The target is the 30S ribosomal protein S24e from an archaeon, a component of the small ribosomal subunit; the chain studied may be one domain of it. The binder is a nanobody, a single antibody domain that recognizes its target mainly through three loops, CDR1, CDR2 and CDR3. Both chains are numbered sequentially from their first residue.

Target sequence: MKFTLNSYNSLLHRHDVIAKKNYPSNPGLSVVREDIAKHFDKPIDCVVVVAIRGSFGSSEFVLEARVYDSVENLQSIEPKLKIKKGATNG

Starting binder sequence: QVQLQESGGGLVQAGGSLRLSCAVSGISFSSVDMYWYRQAPGKQRELVAIILKNGKTPYADSAKGRFTISRDNTKNTVYLQMDNLKPEDTAVYYCNARYLFEPYWGQGTQVTVSS

This is the structural model for those sequences.
């Protein structure tokens, strides 16, 4: 895994990460989240994968992620997704 | 294209105030977090303040109580109000946004605080 950005954000208590890694096919969020968590020696609950970008004809993917110091730091910054977005009785 | 342009820097005496502006174009302003950094001569660039898209505004300890970050979504502009300035605040101030795998930086604006 090669890092083009690995900068500690002291105000948000997290690493802001952009990295490149080769995968045989689109890895999906779970695989990337685990790879990043292992690299930083952090629980996966401290990792948010912001985006994954592939290139046509390439096995190299660009990954953007956030690695928080703690689950509490993550929960204080990241929105509570999915529950509120889909919580209409409609 | 994403473009960031800082303004409002200058020379001010200690205890004085300045208001920095950063005009942003090329993206939906409400969809990004905005950052203010500063870099003094011979020092590493340091984070000063953030305004998150959800409205939260964390500050570095050196800025708390003296600096206020804000934004005007109708003008796609982020501001840094700097009060009670000290000589230690002398630096080039940069605004920054991150959009889809790329950081974007303005050219910087010089703030000089004389004793």
């Amino acid at each position: 895994m090669k890092f083009t950005l690995n900068s500690y954000n002291s105000l948000l208590h997290r690493h802001d990460v952009i990295a490149k890694k080769n995968y045989p096919s689109n890895p999906g969020l779970s695989v990337v989240r685990e790879d990043i968590a292992k690299h930083f020696d952090k629980p996966i609950d401290c990792v948010v994968v912001v985006a994954i970008r592939g290139s046509f004809g390439s096995s190299e993917f660009v990954l953007e992620a956030r690695v928080y110091d703690s689950v509490e730091n993550l929960q204080s910054i990241e929105p509570k997704l999915k529950i509120k977005k889909g919580a209409t009785n409609g | 294209q994403v473009q960031l342009q800082e303004s409002g820097g200058g020379l001010v005496q200690a205890g004085g105030s300045l208001r920095l502006s950063c005009a942003v174009s090329g993206i939906s302003f409400s969809s990004v977090d905005m950052y203010w950094y500063r870099q003094a001569p011979g020092k590493q660039r340091e984070l000063v303040a953030i305004i998150l898209k959800n409205g939260k505004t964390p500050y570095a300890d050196s800025a708390k109580g003296r600096f206020t970050i804000s934004r005007d979504n109708t003008k796609n502009t982020v501001y840094l109000q700097m009060d009670n300035l000290k000589p230690e605040d002398t630096a080039v101030y940069y605004c920054n946004a991150r959009y889809l795998f790329e950081p974007y930086w303005g050219q910087g604006t010089q703030v000089t605080v004389s004793s």

The site on the target combines a loop (S10, L11 and L12) with neighboring strands and a short helical stretch containing S76 and I77. Greasy side chains such as L11, L12, V62 and L63 lie among charged ones, including R14, D16, R53 and E64. In the starting model, binder residues I50, L52 and P58 of CDR2, with L47 of the framework, covered the target's leucine loop. The binder's K56 hydrogen-bonded to the backbone of the target's S76, while F101 of CDR3 lay across the target's A51, R53, V62, L63 and E64.

The structures and the outcomes alike are computer predictions, with no laboratory evidence behind them. Each mutant was compared with the parent sequence, meaning the best design so far, and replaced it only if predicted to be better; otherwise its mutations were dropped.

The F101Y mutant, altered in CDR3, ranked worse than the parent sequence. F101 had rested on a largely greasy patch around the target's V62 and L63. Tyrosine keeps the ring but adds a polar hydroxyl, which probably suited that patch less well. The model could not place this mutant dependably, so its new contacts cannot be read.

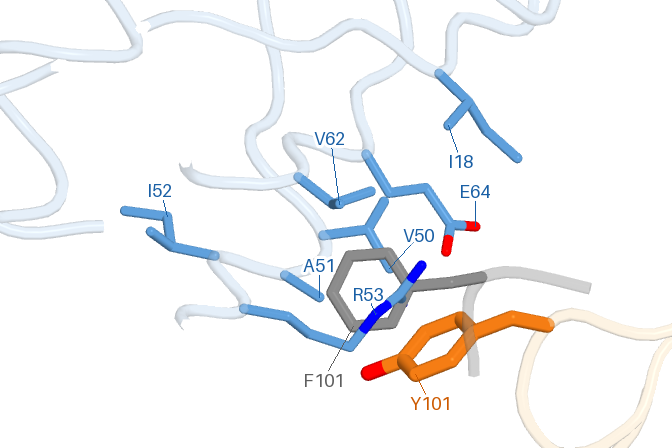
Close-up of F101Y with the old side chain in gray, the new one in orange and target residues including A51, R53, V62 and E64 in blue. These views use one predicted model apiece and draw its polar contacts as dashes; the discussion ignores those that don't recur across predictions.

I50A and P58I, both in CDR2, were combined in a mutant that was less likely to bind, by the model. The parent's I50 and P58 had both lain against the target's L11 and L12. Alanine offers less greasy surface than isoleucine, a plausible cost here, but the pair does not show which mutation mattered. No reliable arrangement emerged for either new side chain.

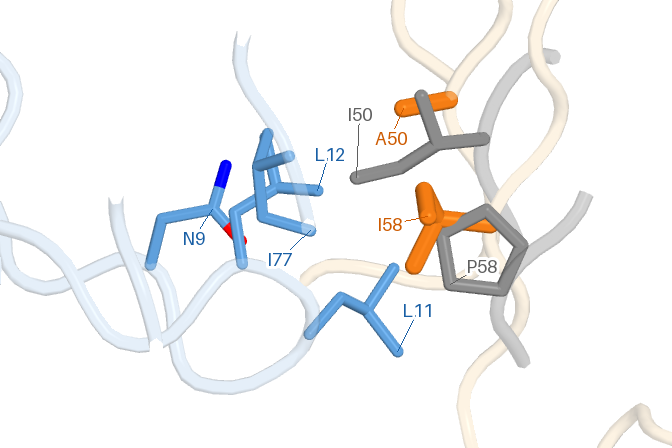
Close-up of P58I and I50A, with N9, L11, L12 and I77 of the target.

Y35R in CDR1 and Y59E in CDR2 made up another mutant, and together they were expected to hurt binding. In the parent sequence, Y35 made slight contact with the target's N9 and R14, and Y59 grazed its L11. Arginine at 35 would bring a positive charge toward the positive R14, a likely source of repulsion. The predicted complex was too uncertain to test that reading.

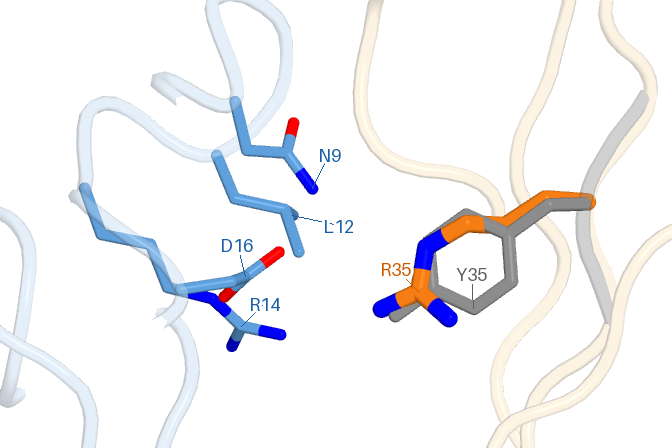
Close-up of Y35R laid onto the earlier design's pose, with N9, L12, R14 and D16 of the target.

With Y59K in CDR2 and F101Q in CDR3, predicted binding was reduced. Y59 had only brushed the target's L11, whereas F101 had covered the patch from A51 to E64. Glutamine is polar and has no ring, so it was probably a poor substitute on that surface. The share owed to Y59K is unknown, and the modelled interface was not trustworthy.

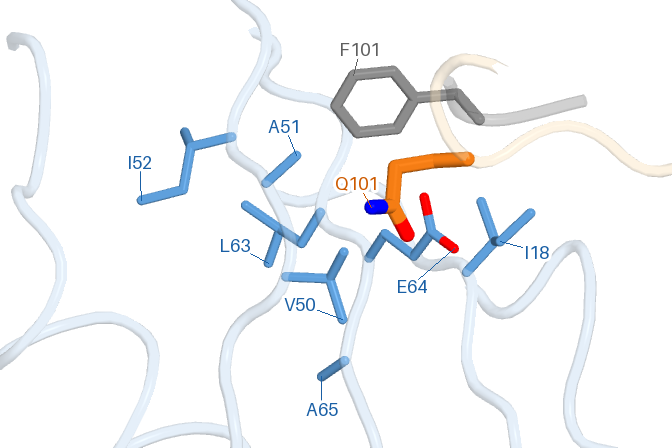
Close-up of F101Q laid onto the earlier design's pose, with target residues including A51, I52, L63 and E64.

The F101G mutant underperformed the parent sequence in silico. Glycine has no side chain to set against the target's A51, R53, V62, L63 and E64, where the phenylalanine had been. Loss of that greasy surface is the likeliest reason, although the mutant's own pose remained unresolved.

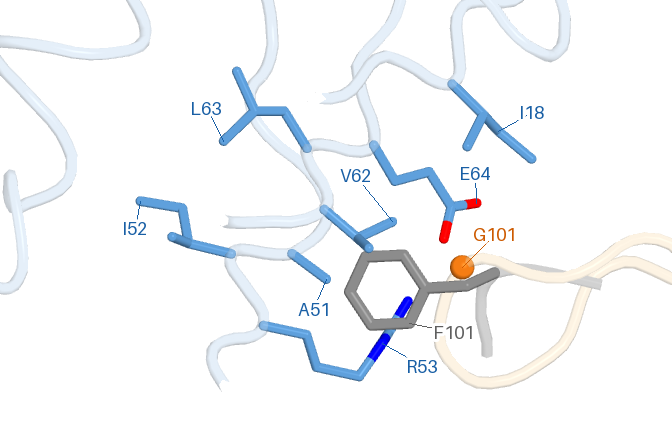
Close-up of F101G, with I18, A51, I52, R53, V62, L63 and E64 of the target.

L100W and F101W put two tryptophans side by side in CDR3, and the mutant ranked worse. L100 had made slight contact with the target's R53, next to the broad surface covered by F101. Tryptophan is greasy and aromatic but larger than either original residue, so crowding is possible. The two mutations were not separated, and the model gave no firm placement for them.

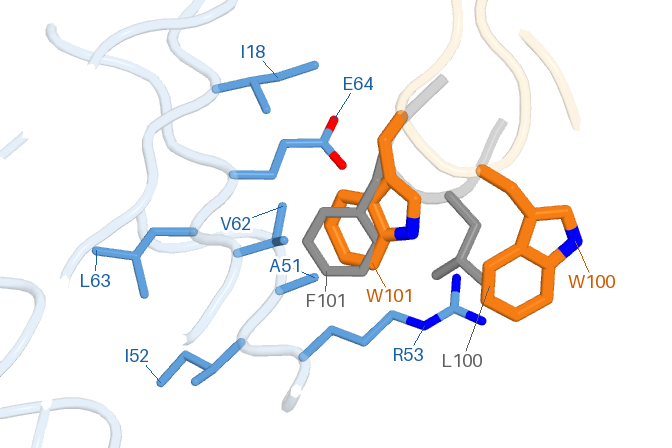
Close-up of F101W and L100W, with target residues including A51, R53, V62, L63 and E64.

I50F in CDR2 was joined with L100K in CDR3, and this mutant was also less likely to bind, by the model. I50 had sat against the target's L11 and L12; phenylalanine stays greasy but is bulkier. L100 had lightly touched the target's R53, and lysine would set one positive charge near another, which may have been unfavorable. Neither effect can be singled out, and no dependable contacts were predicted.

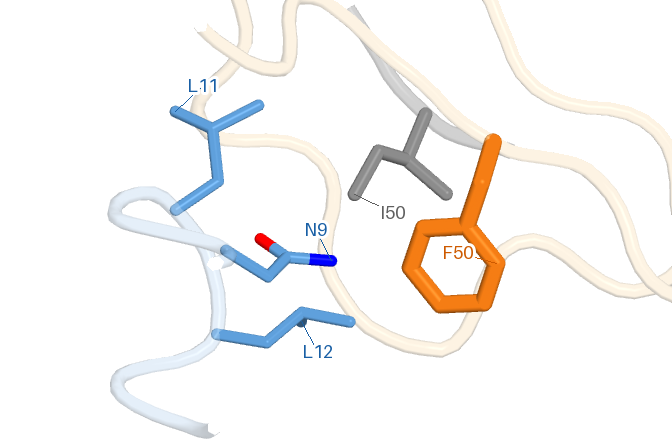
Close-up of I50F, with N9, L11 and L12 of the target.

The P58K mutant, changed in CDR2, was predicted to bind less well than the parent sequence. P58 had lain against the target's L11 and L12. Lysine replaces that compact, greasy contact with a long, charged side chain, probably a poor match for two leucines. The model did not settle on a position for it.

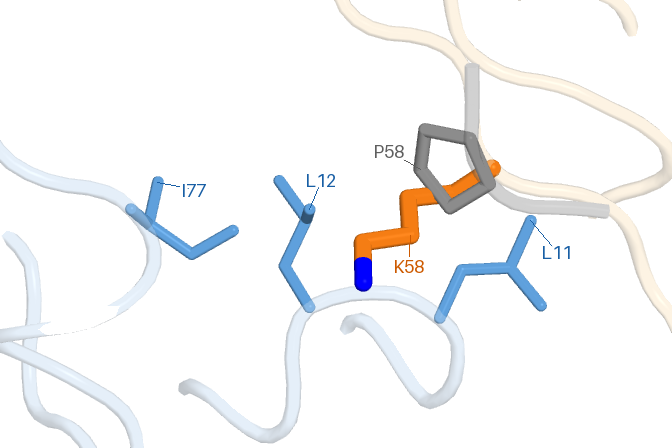
Close-up of P58K, with L11, L12 and I77 of the target.

I50A was then examined alone, and predicted binding was again reduced. This isolates the position: trimming isoleucine to alanine, beside the target's L11 and L12, was enough to hurt. Lost greasy surface is the simplest inference, though the mutant's complex was not confidently modelled.

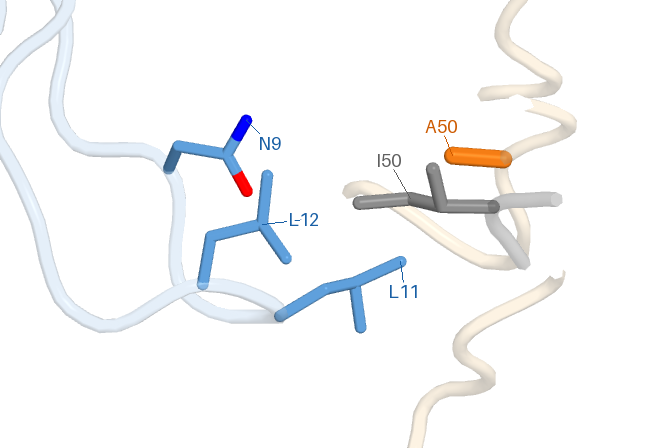
Close-up of I50A, with N9, L11 and L12 of the target.

I50S in CDR2 and F101I in CDR3 altered two contact regions at once, and the mutant ranked worse. Serine is small and polar where I50 had met the target's L11 and L12. Isoleucine is greasy but lacks the ring that F101 had laid over the target's A51, R53, V62, L63 and E64. Either change could have contributed, and no reliable pose was available to divide the blame.

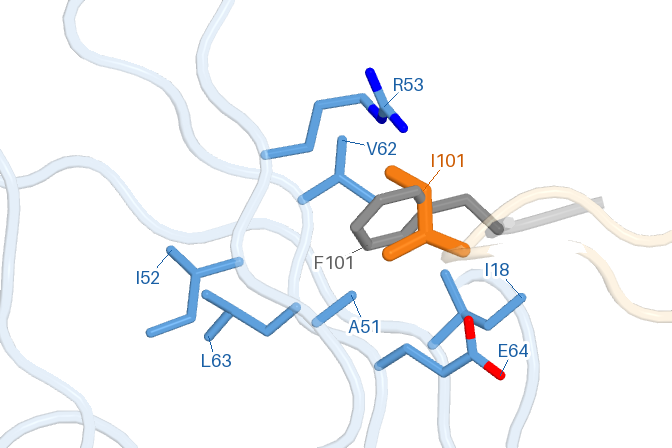
Close-up of F101I, with target residues including I18, I52, R53, V62 and L63.

L52V in CDR2, paired with F101Y in CDR3, gave a mutant that underperformed in silico. L52 had rested on the target's L12, and valine is a shorter greasy side chain. F101Y had already ranked worse by itself, so this result says little about L52V. Once more, the new contacts could not be read with confidence.

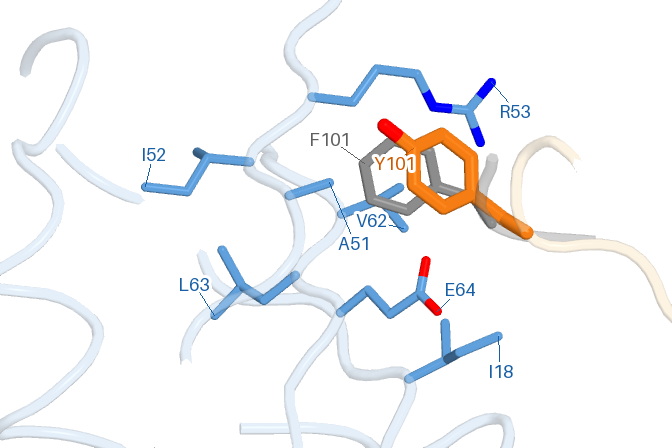
Close-up of F101Y from the mutant that also carried L52V, with target residues including A51, I52, V62 and E64.

The P103Q mutant, altered in CDR3, ranked better than the parent sequence. P103 had made no steady contact with the target, whereas Q103 lay against its L5. Glutamine's longer, more flexible side chain may have made that contact possible. P103Q was carried forward into the new parent sequence.

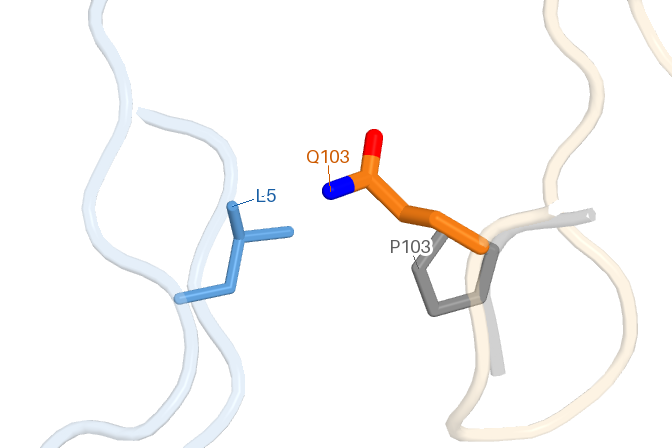
Close-up of P103Q, with L5 of the target.

R98I, another CDR3 mutation, produced a mutant that ranked far better. In the parent sequence, R98 had touched the target's L5 and D16 and formed a salt bridge with D16. I98 kept contact with both residues but gave up the salt bridge. The greasy side chain probably suited L5 well enough to outweigh the lost charge pairing. R98I joined P103Q in the parent sequence.

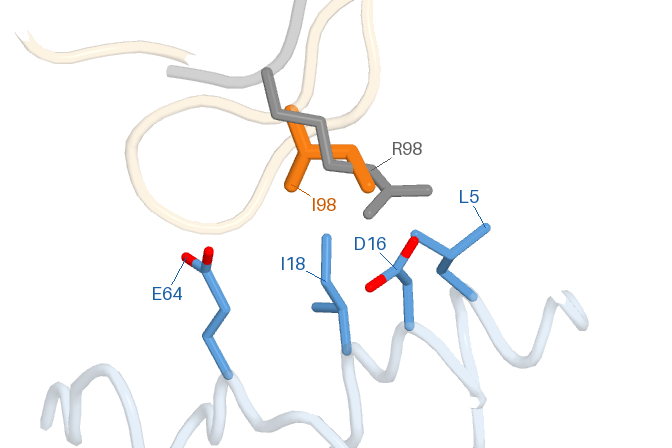
Close-up of R98I, with L5, D16, I18 and E64 of the target.

K56S in CDR2 and I98N in CDR3 were introduced together, and predicted binding was greatly reduced. K56 had hydrogen-bonded to the backbone of the target's S76; S56 made no steady contact. I98 had lain against the target's L5 and D16, while N98 only skimmed L5 and E64. Polar asparagine was probably a weaker partner for L5, but the size of the loss cannot be divided between the two mutations.

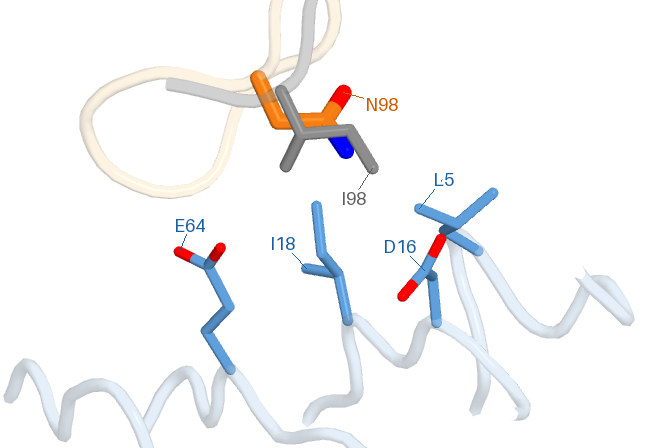
Close-up of I98N, with L5, D16, I18 and E64 of the target.

P58A in CDR2 and I98P in CDR3 formed a mutant that was less likely to bind, by the model. A58 rested on the target's L11, which P58 had touched lightly along with L12. P98, however, made no steady contact in place of I98's hold on L5 and D16, and the binder's unchanged L52 lost its contact with L12. The lost greasy contacts plausibly explain the drop, without assigning it to one mutation.

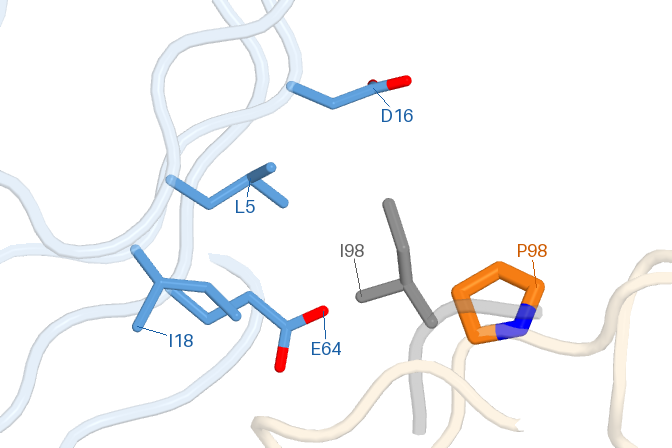
Close-up of I98P, with L5, D16, I18 and E64 of the target.

The K53P mutant, changed in CDR2, left predicted binding about the same as in the parent sequence. Neither K53 nor P53 made steady contact with the target, which fits the absence of a clear effect. The parent sequence kept K53.

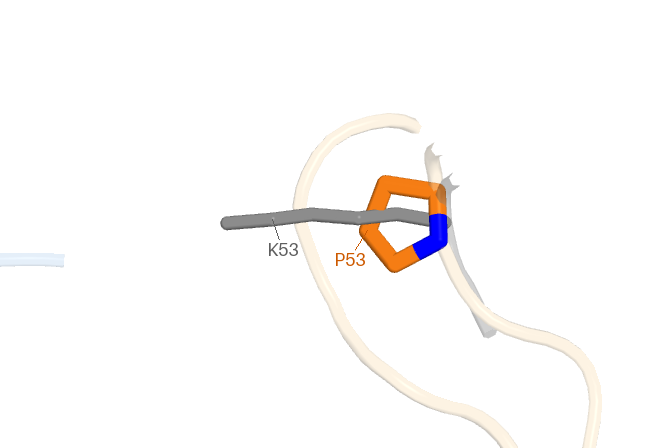
Close-up of K53P, with no target residue close enough to be drawn.

S28I and Y35D, both in CDR1, were combined in a mutant that outperformed the parent sequence in silico. Residue 28 made no steady contact before or after. Y35 had hydrogen-bonded to the target's R14, but D35 made only a light contact with N9. The listed contacts therefore do not explain the gain, and it cannot be credited to either mutation. Both entered the parent sequence.

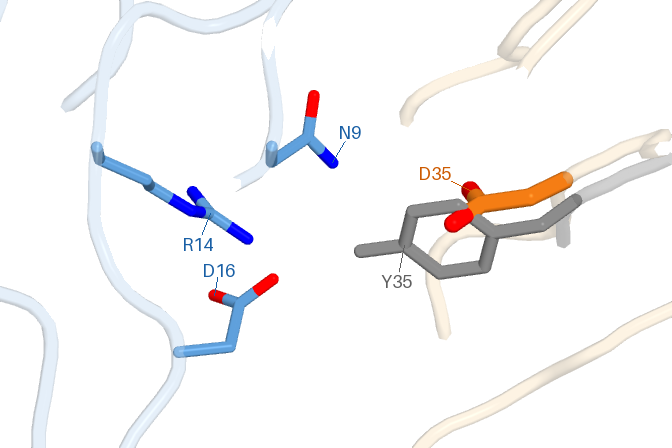
Close-up of Y35D, with N9, R14 and D16 of the target.

F29A in CDR1 and K53P in CDR2 were expected to help when made together. None of the old or new side chains at these positions steadily touched the target. Instead, the binder's unchanged D33 gained a salt bridge with the target's R14, a pairing of opposite charges that may account for the improvement. K53P had been neutral alone in an earlier parent sequence, which hints at F29A without proving its role. Both mutations were kept.

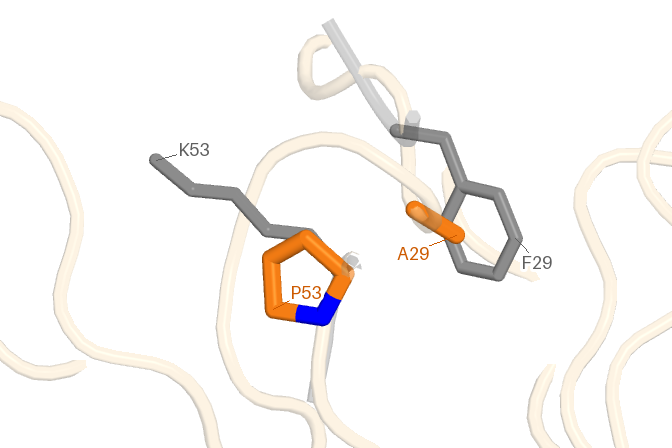
Close-up of K53P and F29A, with no target residue close enough to be drawn.

The best design overall was this mutant, carrying S28I, F29A, Y35D, K53P, R98I and P103Q. It ranked far better than the starting design, and its interface was predicted with confidence.

Final binder sequence: QVQLQESGGGLVQAGGSLRLSCAVSGIIASSVDMDWYRQAPGKQRELVAIILPNGKTPYADSAKGRFTISRDNTKNTVYLQMDNLKPEDTAVYYCNAIYLFEQYWGQGTQVTVSS

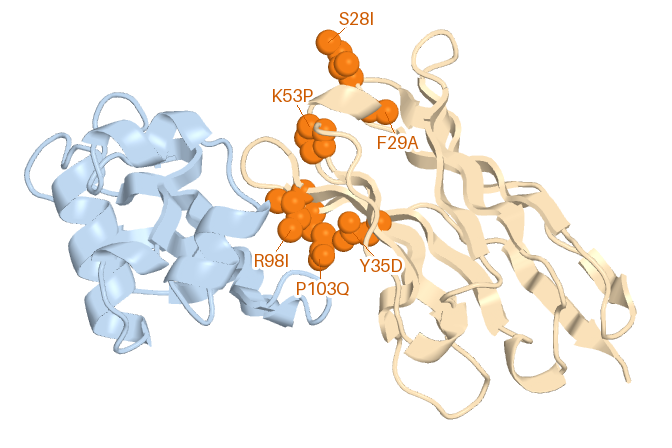
The whole final complex, with the target in pale blue, the binder in pale orange and the side chains that differ from the start as orange spheres.

The predictions favored a binder that offers this target greasy surface in CDR2 and CDR3, with an acid placed to meet R14. At position 50, isoleucine suited the target's L11 and L12: alanine was worse alone, and serine and phenylalanine were worse in company. Position 58 favored proline over lysine, while the evidence against isoleucine and alanine there is confounded. L52 contacted the target's L12 and I77 in the final model, but its one replacement, valine, was never tested alone. L47 also touched L11 and was never varied.

In CDR3, phenylalanine at 101 was the best residue tried. Tyrosine and glycine each ranked worse alone, and the mutants with glutamine, tryptophan or isoleucine fared no better. In the final model its side chain covered the target's strand patch and its backbone hydrogen-bonded to E64. Position 98 favored greasy isoleucine over arginine beside L5 and D16; asparagine and proline there appeared only in combinations that ranked worse. Glutamine at 103 was favored over proline and added contact with L5.

In CDR1, D33 paired with the target's R14 in the final model, whereas arginine at 35 appeared in a mutant that ranked worse, so added positive charge near R14 is best avoided. The benefit of Y35D remains tied to S28I. The value of K56 is also unsettled, since its loss was tested only alongside I98N and the final model showed no steady contact there. The predictions thus advise keeping the greasy contacts at 50, 98 and 101, avoiding polar or charged replacements there, and testing paired mutations singly before trusting either one.